# A minibinder for a Streptomyces GntR-type protein, edit by edit

The starting design is a 67-residue minibinder with three helices. It lies against the strands and neighbouring loops of its target, an HTH gntR-type domain-containing protein from Streptomyces.

Starting design: EEHEEFYETALRAVEAAGPRRLRNHRRGLRAIEATLGRSGLLSPEEMASFREVVRRLVAEIDRRLAQ

Target sequence: MTELPRYEYVKLADAIEADIASGKLPQGAALPGERAMTDLYRVSIGTVRRAVVELRKRGLVATLPAKGTYVIGMPGGTDDSPGESEPEA

Computed backbone of the complex, before any changes:
Amino acid sequence: MTELPRYEYVKLADAIEADIASGKLPQGAALPGERAMTDLYRVSIGTVRRAVVELRKRGLVATLPAKGTYVIGMPGGTDDSPGESEPEA
Amino acid sequence: EEHEEFYETALRAVEAAGPRRLRNHRRGLRAIEATLGRSGLLSPEEMASFREVVRRLVAEIDRRLAQ
Repeated sequence: MTELPRYEYVKLADAIEADIASGKLPQGAALPGERAMTDLYRVSIGTVRRAVVELRKRGLVATLPAKGTYVIGMPGGTDDSPGESEPEA
Repeated sequence: EEHEEFYETALRAVEAAGPRRLRNHRRGLRAIEATLGRSGLLSPEEMASFREVVRRLVAEIDRRLAQ
């Protein structure tokens, strides 16, 4: 039971994923810079960086070092459903 | 190699993805290419290298979709 850092970085990743799903951040859009995200979400830079790592693991963003992080995927795009994860939410 | 980290990260995602996610990533790669092309953030040489990375990734996606 130590810390369950569910954690600011997971909550941040979930919030950004929701913005991608709603179209507020469309494919190809750049995420805010790291400092801007710390201000916007009131979290540490470490939390921002972990959230971006999480978003990359989800297949939602890709990073060009020194140039930014960009939306590449859409939420709900798992391949384990033959019906496609079309708008079930 | 320029953009190597991007290429390796994207390739790993391509290798793990099924057809729906592959098509989604292809669309996303082209969208990022368009955004960067308009942005002026990359030199002409950097942009040419990035376009080649995108072409390689799309070709791999298309190969996997054809399997």

Helix 2 of the binder runs past target residues Q27 and G28 and the stretch from Y70 to M74. Helix 1 meets the target's A62, L64 and P65, while helix 3 and the loop before it reach the target's L64 and K67.

Nothing here is measured in a lab: the structures are predicted, and each effect is judged from the computed interface. Every round edits the parent sequence, meaning the best design so far, and is compared with it.

## Helix 2 and the N-terminus

Binder residue I32, in helix 2, rests against the target's Y70, V71 and I72. Would I32->N be a step backward for this binder?

Yes, predicted binding worsens sharply, and the edit is dropped. The variant has no reliable placement on the target. Asparagine is close to isoleucine in size, so the likely trouble is its polar amide, which is costly to take out of water and press against a largely nonpolar surface.

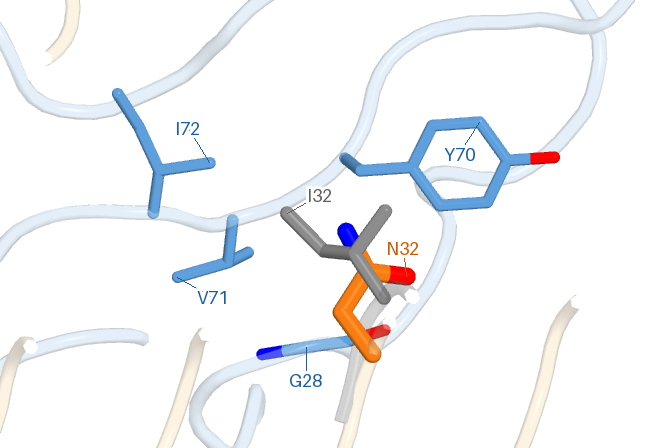
I32->N beside target G28, Y70, V71 and I72, with the old side chain in gray, the new one in orange and the target's residues in blue. The close-ups each come from a single predicted structure, whose polar contacts are dashed; only those that persist from model to model count as bonds in the text.

Alanine offers the same target patch, Y70 to I72, a single methyl group. How does I32->A change affinity for the target?

It probably lowers it a great deal, according to the prediction, so I32 stays. Again the complex cannot be modelled with confidence. Being nonpolar is apparently not enough, and a methyl group may be too short to fill the space between helix and target.

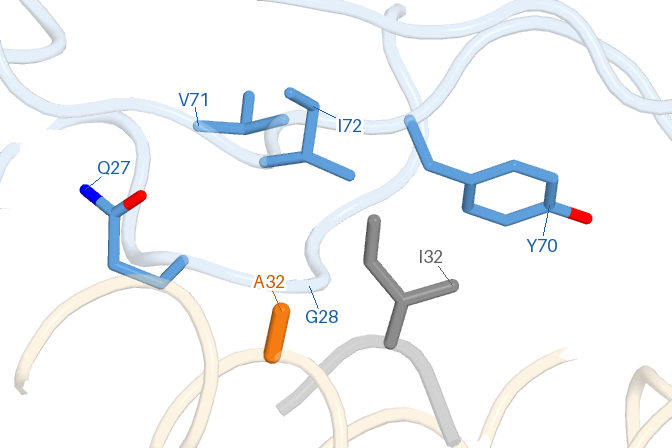
I32->A with target Q27, G28, Y70, V71 and I72.

The binder's first residue, E1, sits in a loop and makes no lasting contact with the target. Would the E1->M variant outcompete the parent sequence for the target?

Yes, plausibly it would: it is predicted to bind better and becomes the parent sequence. M1 has no lasting contact either. The edit removes a negative charge from an acidic stretch of the binder, but the contacts do not explain the gain.

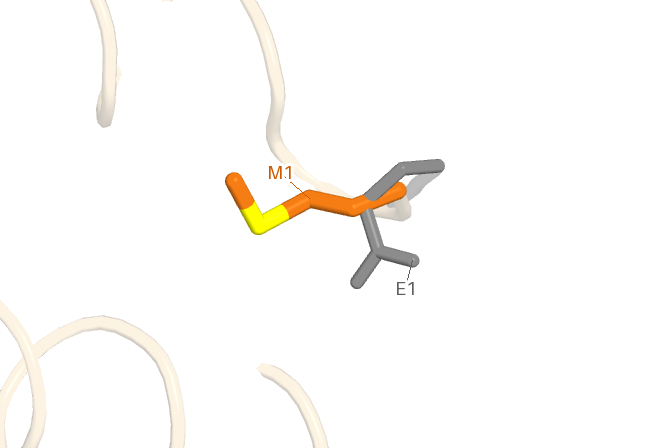
E1->M, with no target residue near enough to be drawn.

In the same binder loop, H3 leans on the target's L64. Does H3->L give the target a stronger partner than the parent sequence?

No, a weaker one by prediction, and H3 is kept. The leucine only grazes target L64. Pairing two leucines sounds favorable, but the flat histidine ring may reach this spot better than a branched side chain does.

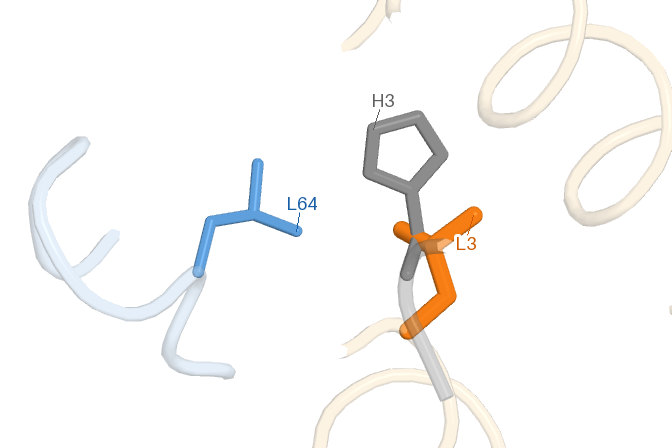
H3->L next to target L64.

Back in helix 2, the binder's L36 lies against both L64 and Y70 of the target. In which direction does affinity move with L36->E?

Steeply downward in the prediction, so the parent sequence stands. No trustworthy bound arrangement emerges. Glutamate probably fails because it puts a charge between an aliphatic side chain and an aromatic ring, where leucine provides a matching nonpolar surface.

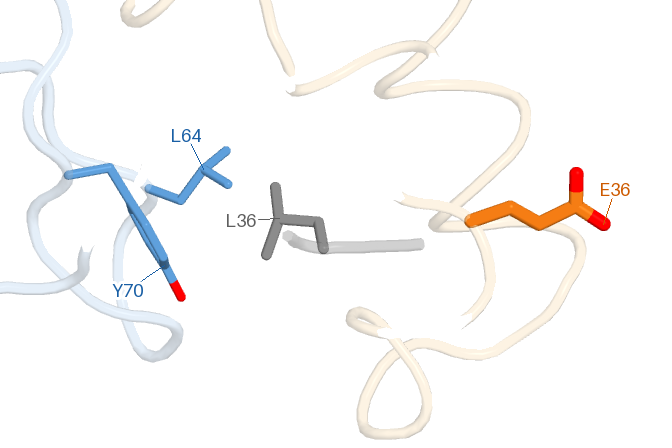
L36->E near target L64 and Y70, with the variant laid onto the earlier design's pose.

## Helix 2 along the target's loops

The binder's N24 hydrogen-bonds to target Q27 through both backbone and side chain. It also touches target G73 and M74 and hydrogen-bonds to the M74 backbone. Would N24->D be a step backward?

No, it is a predicted step forward, and D24 joins M1 in the parent sequence. Aspartate keeps only the backbone hydrogen bond to target Q27 and the contact with M74. The new charge might suit the arginine-rich start of the binder's own helix 2, but that is conjecture, and the sparser contacts do not account for the improvement.

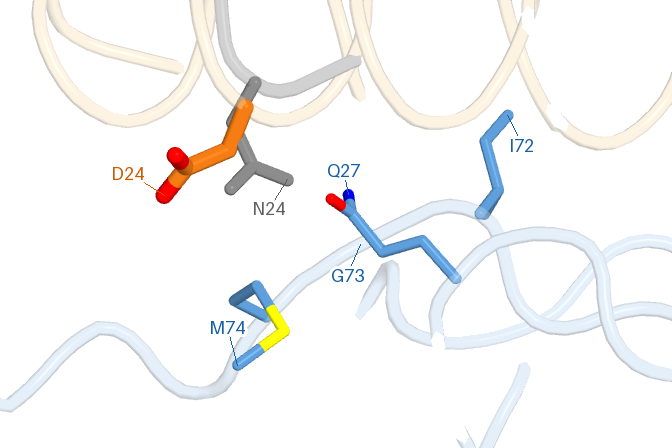
N24->D among target Q27, I72, G73 and M74.

One helical turn along, the binder's own G28 lightly brushes the target's Q27, V71 and I72. What does G28->M do to affinity?

It is predicted to lower it severely, and the glycine remains. The model finds no dependable way to seat the variant. Glycine's lack of a side chain probably lets helix 2 approach the target closely, leaving no room for methionine.

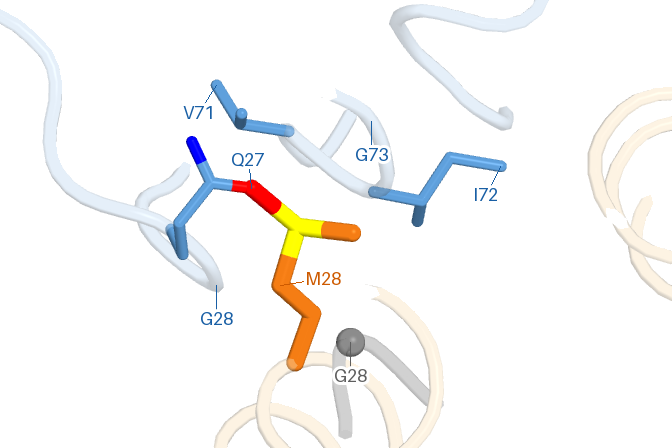
Binder edit G28->M with target Q27, G28, V71, I72 and G73.

In the current parent sequence, R21 near the start of helix 2 only skims the target's R58, M74 and G76. Would the R21->Q variant win a competition with its parent for the target?

Plausibly not; they look evenly matched in the prediction, and R21 stays. Glutamine forms no persistent contact with the target, which suggests that the arginine's glancing contacts contribute little.

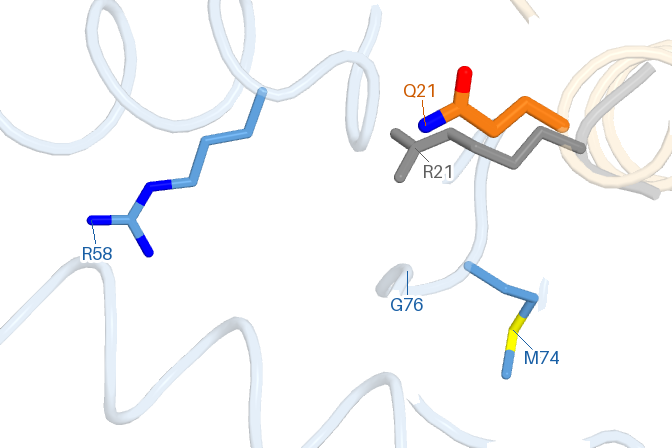
R21->Q near target R58, M74 and G76.

The binder's T35 makes a hydrogen bond to the backbone of target G28. Does the target get a stronger partner with T35->R?

No, an equivalent one as modelled, so the edit is not carried forward. Arginine keeps that hydrogen bond and adds contact with target Y70. Elsewhere, binder D24 loses its backbone bond to target Q27, and binder H25 trades its bond to target G59 and its packing against I72 for a bond to the I72 backbone. The gains and losses may simply cancel.

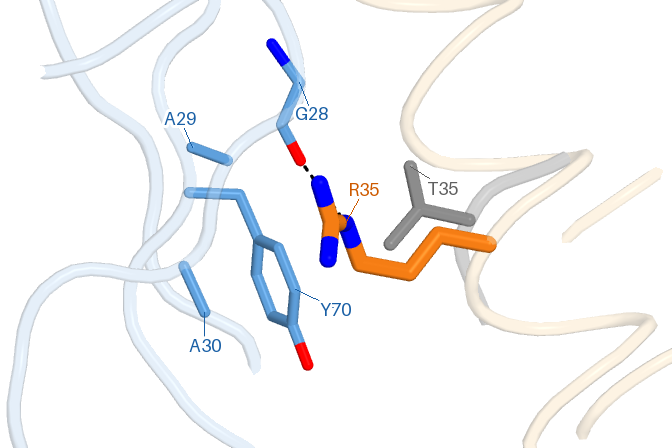
T35->R with target G28, A29, A30 and Y70.

## The binder's loops and helix 3

L42, in the binder loop between helices 2 and 3, nestles against the target's K67. Which way does affinity move with L42->N?

Far downward, by prediction, and L42 is retained. Asparagine does form a hydrogen bond to target K67, but binder E5 loses its packing against target P65, and binder H25 and L29 lose theirs against target I72. Much of a lysine side chain is hydrocarbon, and leucine resting on it may help hold the whole binder in position. A new hydrogen bond apparently cannot replace that support.

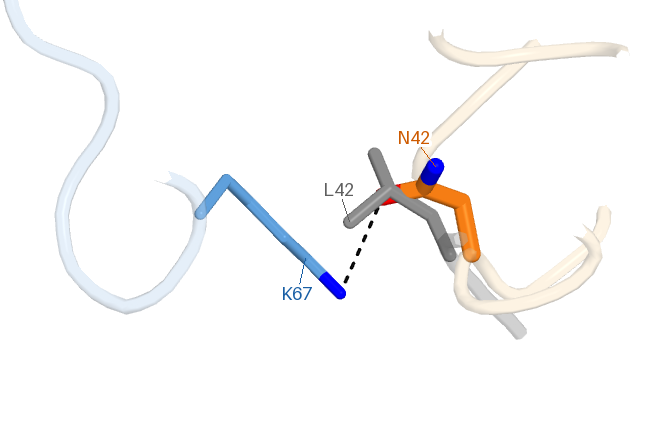
L42->N beside target K67.

From helix 3, the binder's F50 presses on the target's L64. Would F50->I set the binder back?

Yes, computed binding worsens, and F50 stays. Isoleucine still meets target L64, and binder R20 picks up a contact with target T78. In helix 1, however, F6 loses target T63, and T9 loses target R56 and A62. Isoleucine branches right next to the backbone, and that shape may alter how the binder's helices settle together.

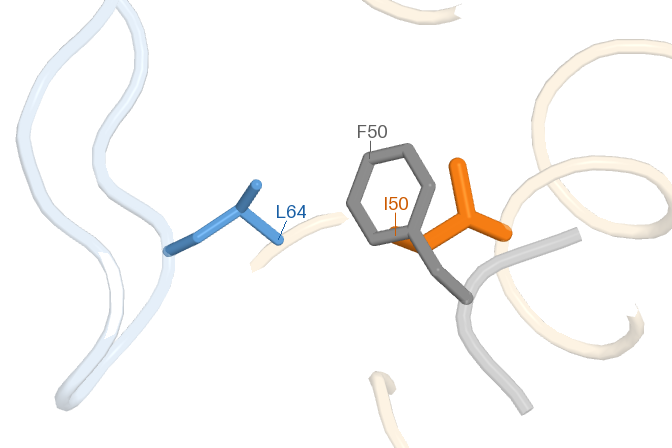
F50->I beside target L64.

E2, in the binder's N-terminal loop, has no stable contact with the target. How does E2->M change affinity?

It probably leaves it unchanged, going by the prediction, and the parent sequence keeps E2. The methionine finds no regular partner on the target either. The benefit of the same swap at position 1 thus does not extend to its neighbour.

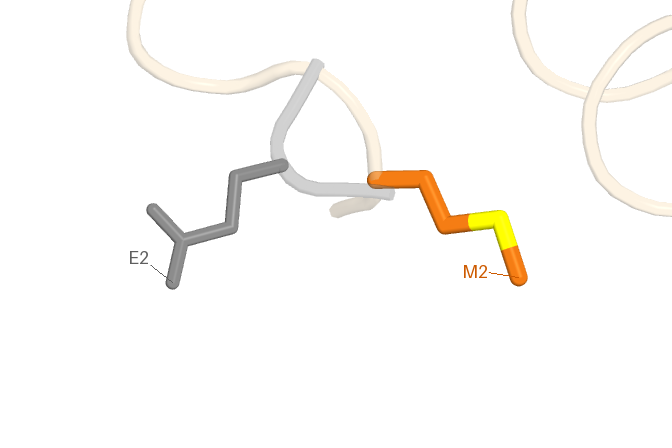
E2->M, with the old binder laid onto the new pose and no target residue close enough to be drawn.

## Around the target's Y70 and I72

The binder's I32 still lies against the target's Y70, V71 and I72. Would an I32->V variant, one carbon smaller, outcompete the parent sequence?

Yes, it is predicted to, and V32 is carried forward with M1 and D24. Valine sits against target G28 and Y70, and binder F6 now reaches target I72. Binder H25 bonds to the I72 backbone in place of packing on that residue and bonding to target G59, while binder D24 loses its backbone bond to target Q27. Taken with the asparagine and alanine results, this suggests that the site wants a compact, branched, nonpolar group, with valine allowing a better fit than isoleucine.

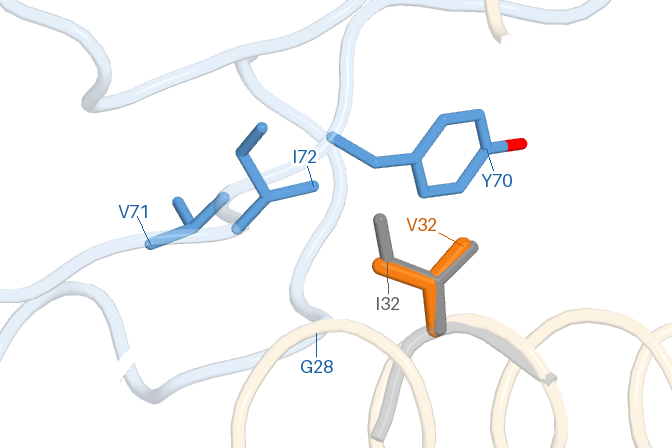
I32->V with target G28, Y70, V71 and I72.

In helix 1, the binder's A10 only just reaches the target's I72. Does A10->Y make a stronger partner than the parent sequence?

No, a much weaker one in the model, and A10 remains. Tyrosine lies against target I72 and hydrogen-bonds to its backbone. Binder D24 regains its bond to target Q27, and binder E46 forms a salt bridge with target K67. Yet binder F6, L29 and V32 lose their contacts with target T63, I72 and G28, respectively. The large ring probably wedges apart surfaces whose fit matters more than the added polar bonds.

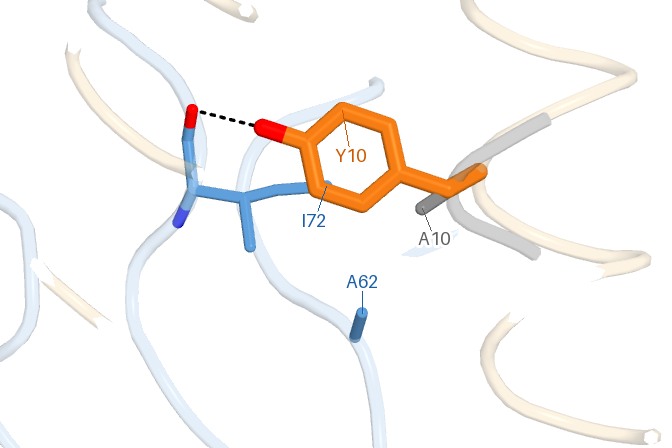
A10->Y near target A62 and I72.

The binder's H25 now hydrogen-bonds to the backbone of target I72. In which direction does affinity move with H25->Y?

Nowhere much; predicted affinity stays put, and H25 is kept. Tyrosine bonds to the backbone of target G59 and touches G59, I72 and G73. The bond from binder D24 to target Q27 and the salt bridge from binder E46 to target K67 appear too, but binder L29 parts from target I72. Either ring seems acceptable here, and the extra contacts bring no net advantage.

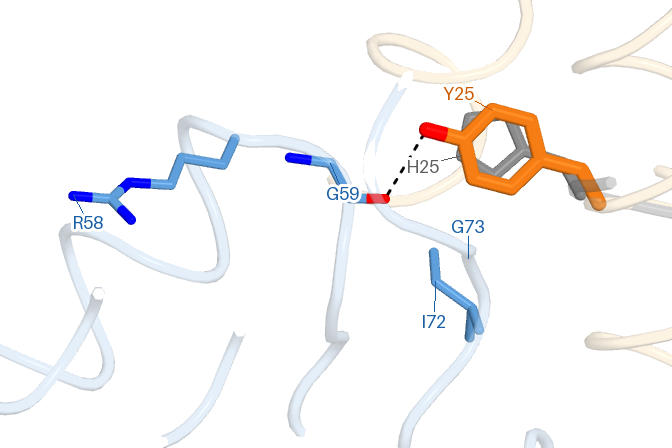
H25->Y among target R58, G59, I72 and G73.

## The target's L64 patch and M74 edge

The binder's F50 continues to rest on target L64. Would F50->L be a step backward?

No, the prediction is more like standing still, so the parent sequence keeps F50. Leucine maintains the contact with target L64, and binder E46 gains a salt bridge to target K67. An aromatic ring appears unnecessary. Leucine branches farther from the backbone than isoleucine and favors helices more, which may explain why the two isomers fare differently.

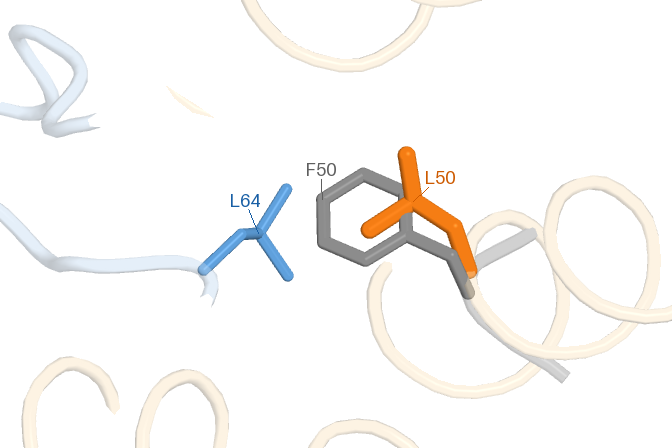
F50->L beside target L64.

The binder's D24 is in contact with the target's M74. How is affinity affected by D24->Y?

It is expected to stay about the same, and D24 remains. Tyrosine keeps the contact with target M74 and also reaches P87 in the target's tail. Since a large neutral ring does as well as a small acid, this position probably has room to spare and does not require a negative charge.

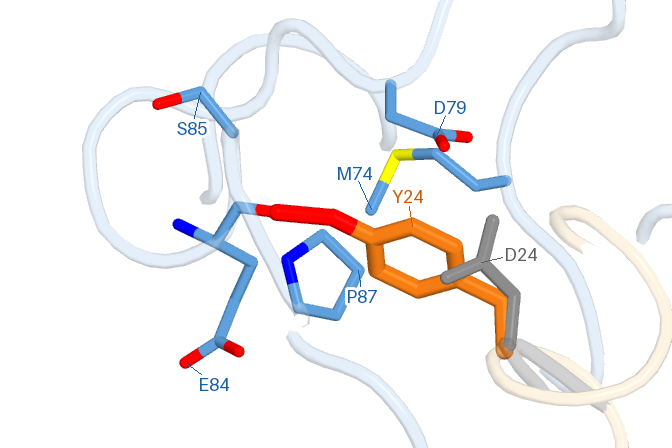
D24->Y with target M74, D79, E84, S85 and P87, the old binder laid onto the new pose.

Asparagine at binder position 50 puts an amide where the phenyl ring meets target L64. Would the F50->N variant outcompete the parent sequence?

No, it is predicted to lose by a wide margin, and the edit is dropped. The model cannot place this binder with any assurance. With leucine tolerated and isoleucine costly, the larger loss here suggests that nonpolar bulk is the first requirement and shape the second.

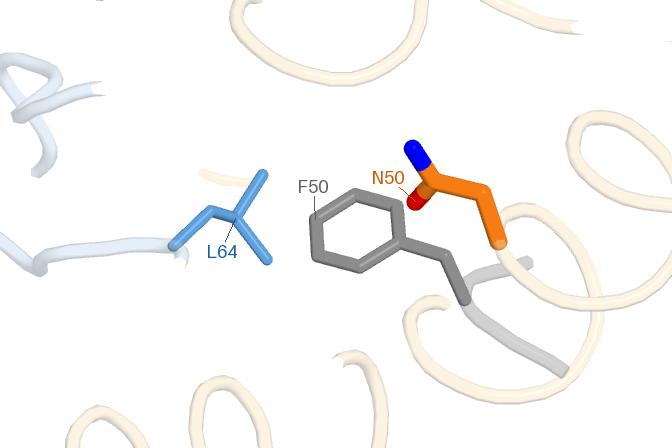
F50->N beside target L64.

The binder's L36 spans the target's L64 and Y70. Does L36->D offer the target a stronger partner?

No, a far weaker one by prediction, so L36 stays. As with glutamate, no convincing complex results. That both acids fail despite their different lengths points to buried charge and lost nonpolar contact as the likely causes.

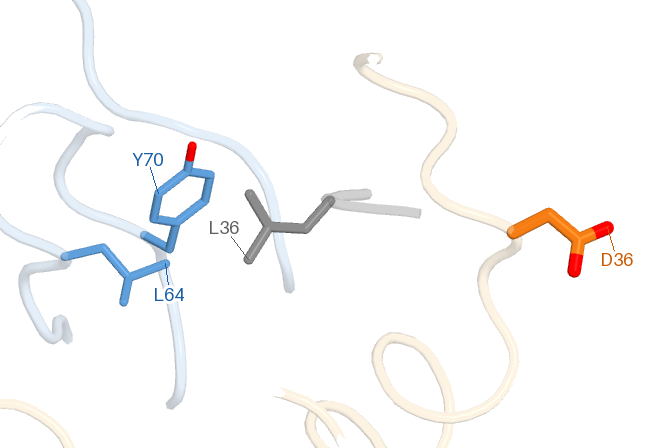
L36->D near target L64 and Y70, with the variant laid onto the earlier design's pose.

## The whole interface

The best design overall carries E1->M, N24->D and I32->V. It is predicted to bind far better than the starting design, and its interface is modelled with confidence.

Final sequence: MEHEEFYETALRAVEAAGPRRLRDHRRGLRAVEATLGRSGLLSPEEMASFREVVRRLVAEIDRRLAQ

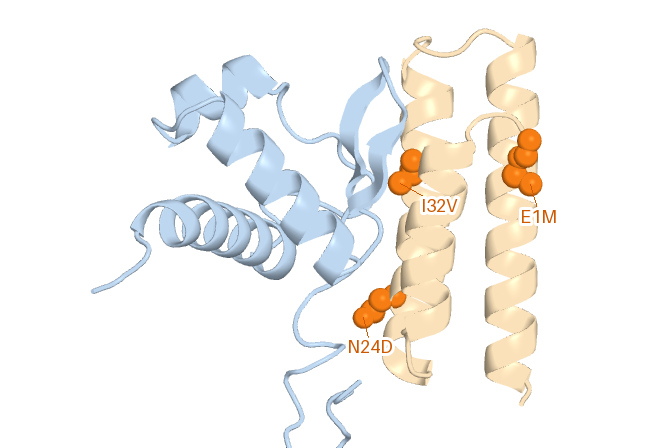
The whole final complex, with the target in pale blue, the binder in pale orange and the side chains that differ from the start as orange spheres.

The predictions favor a binder that covers the target's L64, Y70 and I72 with closely fitted nonpolar side chains. At binder position 32, valine does best, ahead of isoleucine and well ahead of alanine or asparagine. Leucine is favored at position 36, against target L64 and Y70, and at position 42, against target K67. Position 50 takes phenylalanine or leucine in preference to isoleucine, and position 3 prefers histidine to leucine. Binder F6 and L29 also lie on this surface, though no round tests them.

Around that core, the predictions allow more freedom: binder positions 2, 21, 25 and 35 each tolerate the alternative tried. Aspartate or tyrosine at position 24 and methionine at position 1 are favored for reasons the contacts leave unclear.

What the predictions disfavor most is an amide or acid in place of the nonpolar binder residues at 32, 36, 42 and 50, too small a side chain at 32, and bulk in place of the binder's A10 or G28. Added hydrogen bonds are not expected to make up for disturbed packing against this target.